User: The target is an SRPBCC family protein from Bacteroidota.

Target sequence: MKMIYKVSQKFTFKCSTEKLWNLITSPECLELFHPFCKENKVLLWDSAENKKDYIIYLNGLKYYREFFRWEEKKYFELFIGKLNGKKSKVKWKIMHSTKKDHTILEIEVFPYRTSKIPKFIIYSLVFAIYIKPMLKKYLKSVLRGINWYLNNKSPVPKSHFGNHSWFE

Starting nanobody, numbered sequentially like the target: QVQLVESGGGLVQPGGRLRLSCAASGFVWRIRMVQWYRQSPGTERELVAAIDLPIDDTDYGDSVKGRFTISRDNAKTTVYLEMNSLKPEDTATYYCSAQYGRLKYWGRGTQVTVSS

The two are predicted to dock like this:
Amino acid sequence: MKMIYKVSQKFTFKCSTEKLWNLITSPECLELFHPFCKENKVLLWDSAENKKDYIIYLNGLKYYREFFRWEEKKYFELFIGKLNGKKSKVKWKIMHSTKKDHTILEIEVFPYRTSKIPKFIIYSLVFAIYIKPMLKKYLKSVLRGINWYLNNKSPVPKSHFGNHSWFE
Amino acid sequence: QVQLVESGGGLVQPGGRLRLSCAASGFVWRIRMVQWYRQSPGTERELVAAIDLPIDDTDYGDSVKGRFTISRDNAKTTVYLEMNSLKPEDTATYYCSAQYGRLKYWGRGTQVTVSS
Repeated sequence: MKMIYKVSQKFTFKCSTEKLWNLITSPECLELFHPFCKENKVLLWDSAENKKDYIIYLNGLKYYREFFRWEEKKYFELFIGKLNGKKSKVKWKIMHSTKKDHTILEIEVFPYRTSKIPKFIIYSLVFAIYIKPMLKKYLKSVLRGINWYLNNKSPVPKSHFGNHSWFE
Repeated sequence: QVQLVESGGGLVQPGGRLRLSCAASGFVWRIRMVQWYRQSPGTERELVAAIDLPIDDTDYGDSVKGRFTISRDNAKTTVYLEMNSLKPEDTATYYCSAQYGRLKYWGRGTQVTVSS
């Protein structure tokens, strides 16, 4: 049986598509708007399909991002995870809003399945009750951090929208 | 580290215009906020204009709003201050500053003198 485990969150920003895209594609931008980011460092930033960086979360957890699809001013896709570890797929997608001068960003995460949960039925329950809510909380905080930067033109304070046990 | 070099200052008549440049070198990827300040002898340094490079958002001091324009090149390595309708009270040393992470870097300044 093949189930696709996905978590998504979206947010409507009062800004142009160009402004939002420029922010979320700026090198090392996670230090600006990601409330759980301690450090964001570029490893490779050559072309649309040759981009890699890493993030160090507040608790020291280090994840590598490998961008594999990029459509200018529309979306990008990446794999994220520990070096030589299991990877989650992430998509950041810009959508036009029906409201004038507004832009929608949706972040979708397809998390890897931990091997520590042996039964499919038990995993589906753990996903629905624990994993999905935790990821939604995380994604909401990141999106609110983007809104913070757009409004304040300063890096978001650490854990500004609440703590997250996975990343602090 | 980041180095900033201002240029384009000089002597101009009232009503004239000048364009200042602030060229950045070094690890320019992390430059976030670039600001122009000015200072006349015996006064405090005054914020003139600012640009937030990640979002291309601009802001201006009240005394120059409508007369000055801050902009940047496509590579985001040079920031400009277009100064129009210059007045004698705009006479000052103009400084460029750049925010890089939590650090703030300053240029050496360029003199603008508005006099008949």

Reply: All structures and binding outcomes here are predictions from modeled interfaces, not measurements.

User: The first round changes the nanobody's Asp52 to Gly and Ile55 to Phe, both in CDR2. What happens?

Reply: The pair underperforms in silico, so the starting sequence remains the working design. Originally, Asp52 hydrogen-bonds to target Tyr149, and Ile55 nestles against target Lys19, Leu23, Tyr149 and Lys153. The variant has no reliable placement, and either change could be responsible.

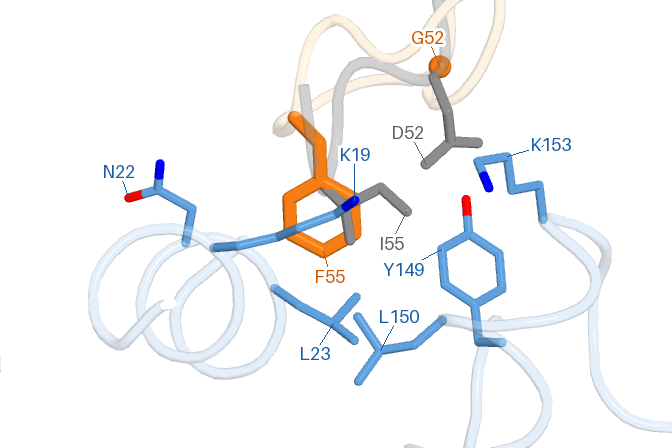
Asp52 to Gly and Ile55 to Phe near target Leu23 and Tyr149, with old side chains gray, new ones orange and target residues blue. Each close-up shows one of several predicted models, with close polar atoms joined by dashes; some don't hold up in repeat predictions, and the text doesn't count them.

User: What about Arg30 to Gly in CDR1?

Reply: It is expected to enhance affinity greatly and joins the working design. Arg30 forms salt bridges with target Glu28 and Glu31 but sits near the like-charged Lys41. Gly30 only grazes target Pro27 and Glu28, while CDR3's Tyr100 gains hydrogen bonds to Glu28 and Lys41. Relief from bulk and repulsion may outweigh the lost salt bridges.

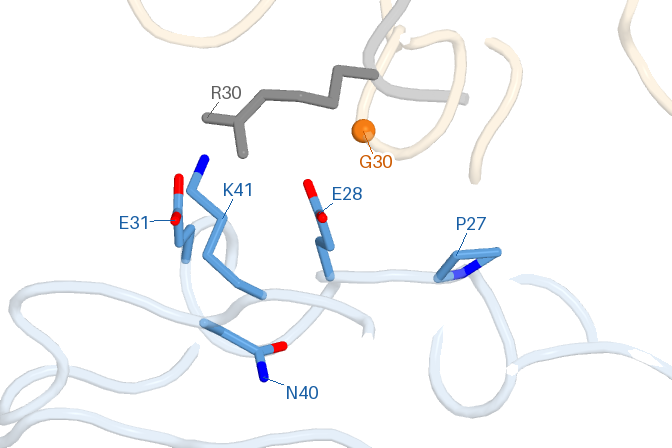
Arg30 to Gly near target Glu28, Glu31 and Lys41.

User: And Gly30 to Tyr, with Pro54 to Gln in CDR2?

Reply: The calculation strongly disfavors them, and both are dropped. In the working design, Pro54's backbone hydrogen-bonds to target Asn22 and Leu23, and the residue rests against target Leu32 and Tyr149. The variant cannot be placed with confidence, leaving the two effects unresolved.

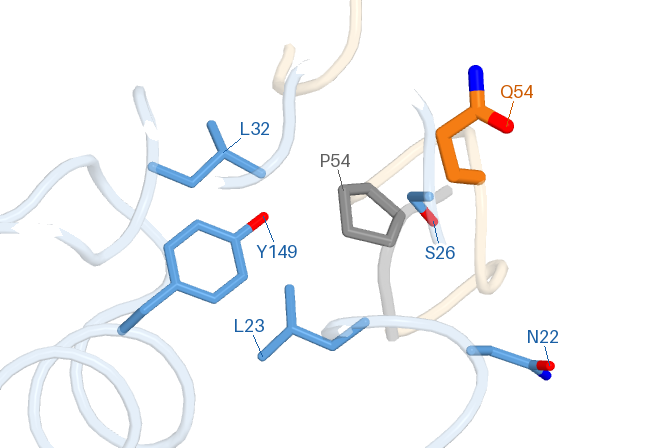
Pro54 to Gln near target Asn22, Leu23 and Tyr149.

User: How do Phe27 to Tyr and Arg32 to Tyr fare in CDR1?

Reply: Together they far outperform the working design in silico, and both carry forward. Phe27 has no lasting contact, whereas Tyr27 hydrogen-bonds to target Glu28 and the backbone of Val42. Position 32 trades a hydrogen bond to the target's Lys153 backbone for packing against its Leu32, Tyr149 and Pro155. Pro54 gains contact with target Ser26, though CDR2 loses its backbone bonds to Asn22 and Leu23. Either tyrosine, or both, may explain the gain.

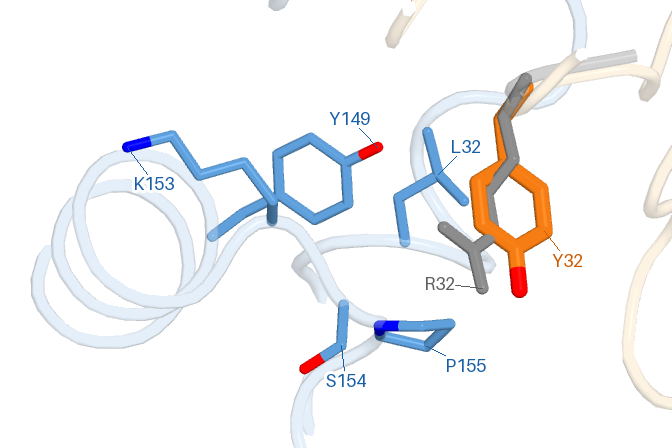
Arg32 to Tyr near target Leu32, Tyr149 and Pro155.

User: What if Tyr32 goes to Asn and Asp52 to Tyr?

Reply: By the model, this variant is much less likely to bind, so it is set aside. Asn32 retains only target Leu32 from the ring's contacts. Tyr52 leans on target Lys153 instead of bonding to Tyr149. Both positions thus let go of Tyr149, a plausible cause.

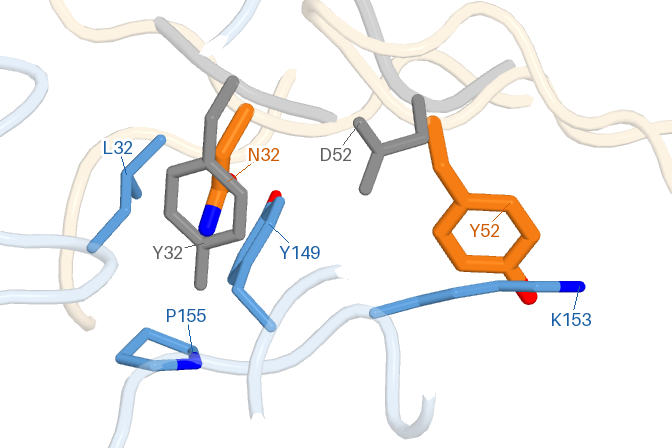
Tyr32 to Asn and Asp52 to Tyr near target Tyr149 and Lys153.

User: What comes of Tyr27 to Phe with Trp29 to Leu, in CDR1?

Reply: A large reduction in affinity is expected, and neither is kept. Tyr27's hydrogen bonds vanish, as does Trp29's broad contact with target Pro27, Glu28, Val42 and Trp45. Neither replacement holds the target steadily. The nanobody shifts, bringing its Val28 and Ile31 against target Glu28 but pulling Tyr32 off target Leu32 and Pro155.

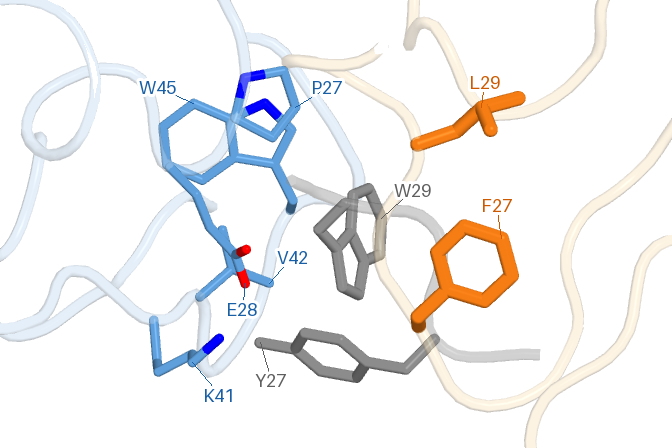
Tyr27 to Phe and Trp29 to Leu near target Glu28, Val42 and Trp45.

User: And the nanobody's Tyr32 to Leu?

Reply: This is predicted to destabilize the complex severely, so Tyr32 stays. No dependable binding arrangement emerges. Leucine is hydrophobic, but perhaps cannot replace a flat ring against target Leu32, Tyr149 and Pro155.

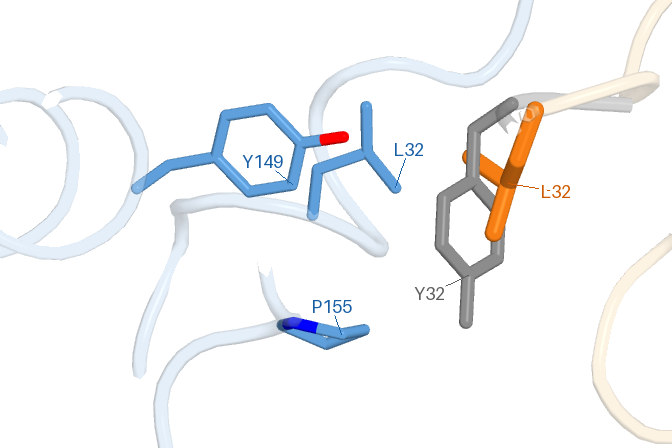
Tyr32 to Leu near target Leu32, Tyr149 and Pro155.

User: How does Pro54 to Ile do?

Reply: It underperforms in silico and is discarded. Ile54 keeps proline's contacts with target Leu23 and Ser26 and adds Leu32. However, Ile55 loses target Leu23, Tyr27 loses its bond to Val42, and CDR3's Arg102 approaches the like-charged target Lys158. Proline's rigidity may help position its neighbors.

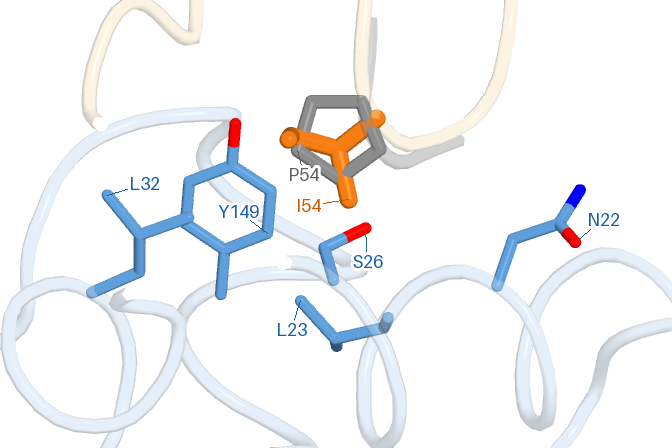
Pro54 to Ile near target Leu23, Ser26 and Leu32.

User: What about Pro54 to Val, with Tyr100 to Phe in CDR3?

Reply: The calculation disfavors the combination, leaving the working design unchanged. Val54 also reaches target Leu32, and Ile55 again loses Leu23. Without a hydroxyl, Phe100 cannot hydrogen-bond to target Glu28 and only brushes it and Lys41. Either loss could matter.

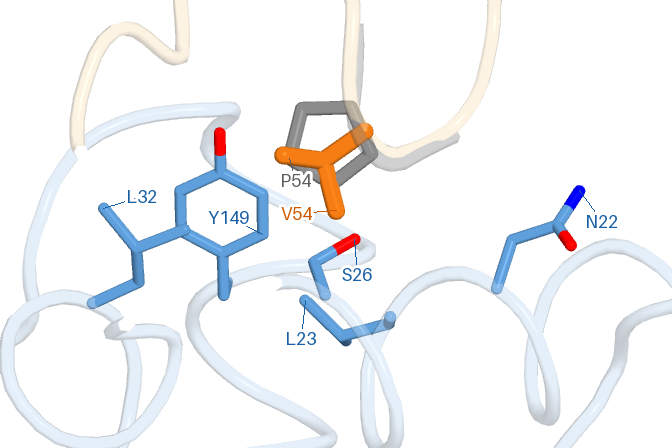
Pro54 to Val near target Leu23, Ser26 and Leu32.

User: What does Tyr32 to His do?

Reply: It is expected to reduce affinity and is not adopted. His32 still lies against target Leu32 and Pro155, but hydrogen-bonds to Tyr149 instead of packing on it. A smaller, more polar ring seems a poorer match for this nonpolar patch.

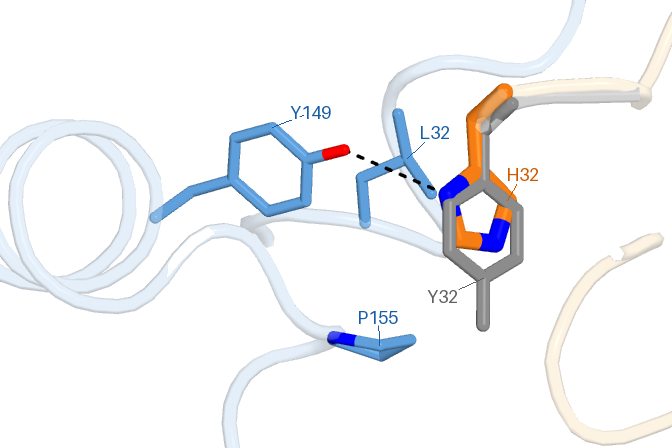
Tyr32 to His near target Leu32, Tyr149 and Pro155.

User: And Asp52 to Tyr by itself?

Reply: The model makes binding far less likely, so Asp52 remains. Tyr52 exchanges aspartate's bond to target Tyr149 for contact with Lys153, which Ile55 loses. The nanobody's Leu53 backbone picks up a bond to Tyr149, but Tyr27 loses its bond to target Val42. The large ring may disturb how the loops sit.

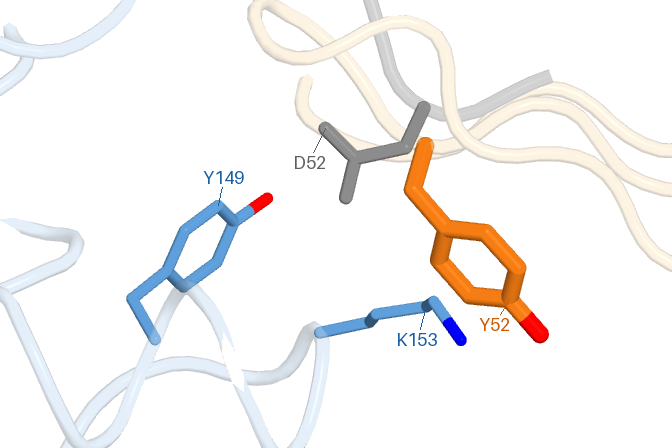
Asp52 to Tyr near target Tyr149 and Lys153.

User: How about Trp29 to Asp, with Asp57 to Asn in CDR2?

Reply: They are predicted to destabilize the complex greatly and are dropped. The variant finds no trustworthy placement. Asp29 would replace a broad ring with a negative charge near target Glu28, while neutral Asn57 cannot keep Asp57's salt bridges to target Lys19 and Lys153. Their separate costs are unknown.

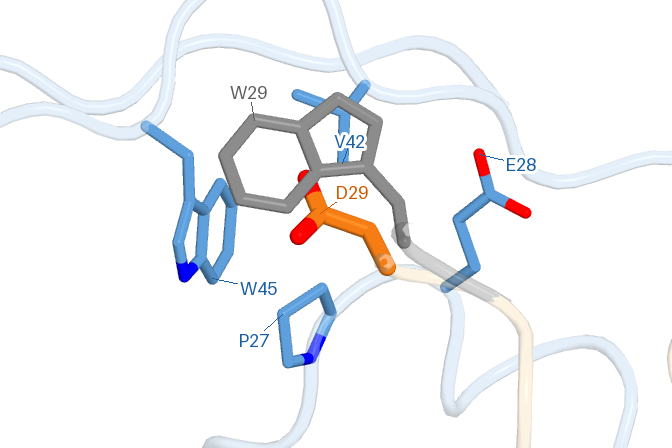
Trp29 to Asp, overlaid on the earlier design's pose, near target Glu28, Val42 and Trp45.

User: What happens with Tyr32 to Asn alone?

Reply: It underperforms by a wide margin in silico and is not kept. Asn32 touches target Leu32 and hydrogen-bonds to Tyr149, and Pro54 regains a backbone bond to target Leu23. These bonds apparently cannot replace the ring's packing against Tyr149 and Pro155.

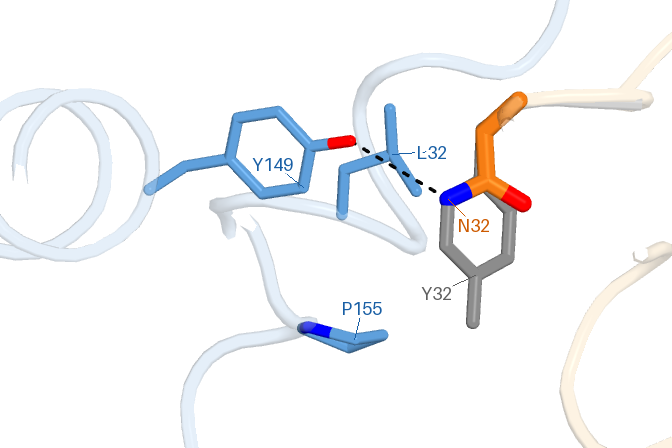
Tyr32 to Asn near target Leu32, Tyr149 and Pro155.

User: And Tyr32 to Phe?

Reply: Predicted affinity is about the same, and the working design keeps Tyr32. Phe32 makes the same contacts with target Leu32, Tyr149 and Pro155, suggesting that the ring matters and the hydroxyl adds little.

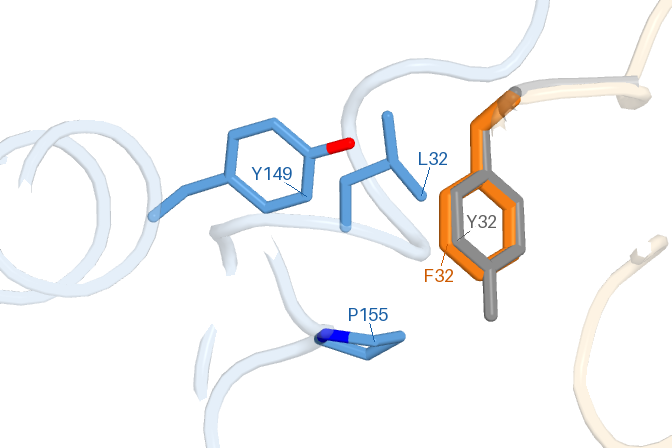
Tyr32 to Phe near target Leu32, Tyr149 and Pro155.

User: What about Ile55 to Lys?

Reply: It is heavily disfavored by the calculation, so Ile55 stays. Isoleucine sits against target Lys19, Leu23 and Lys153, whereas the variant has no convincing placement. A positive charge between those lysines would probably be repelled.

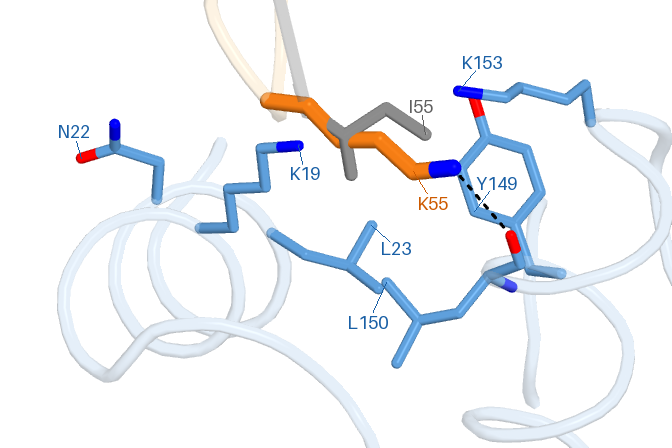
Ile55 to Lys near target Lys19, Leu23 and Lys153.

User: Which design is best overall, and what does this target want?

Reply: The best carries Phe27 to Tyr, Arg30 to Gly and Arg32 to Tyr, and far outperforms the start in silico.

Final sequence: QVQLVESGGGLVQPGGRLRLSCAASGYVWGIYMVQWYRQSPGTERELVAAIDLPIDDTDYGDSVKGRFTISRDNAKTTVYLEMNSLKPEDTATYYCSAQYGRLKYWGRGTQVTVSS

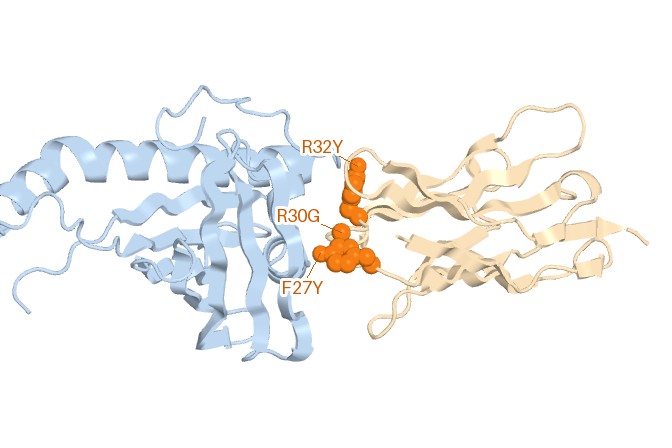
The final complex, with the target pale blue, the nanobody pale orange and changed side chains as orange spheres.

The predictions favor a six-membered aromatic ring, Tyr or Phe, at nanobody position 32, against the target's helical Leu32 and Tyr149 and nearby Pro155. They prefer glycine to arginine at 30. In CDR2 they favor a small hydrogen-bond acceptor at 52 for target Tyr149, proline at 54, and nonpolar isoleucine at 55 against target Leu23.

The modeled interface also uses Tyr27 and Tyr100 to hydrogen-bond with target Glu28, Trp29 to cover the strand residues Val42 and Trp45, and Asp57 to pair with Lys19 and Lys153. These nanobody positions change only in pairs, so their individual importance is less certain.

The predictions argue against Leu, Asn or His at 32, a bulky ring at 52, branched replacements for Pro54, and positive charge at 55.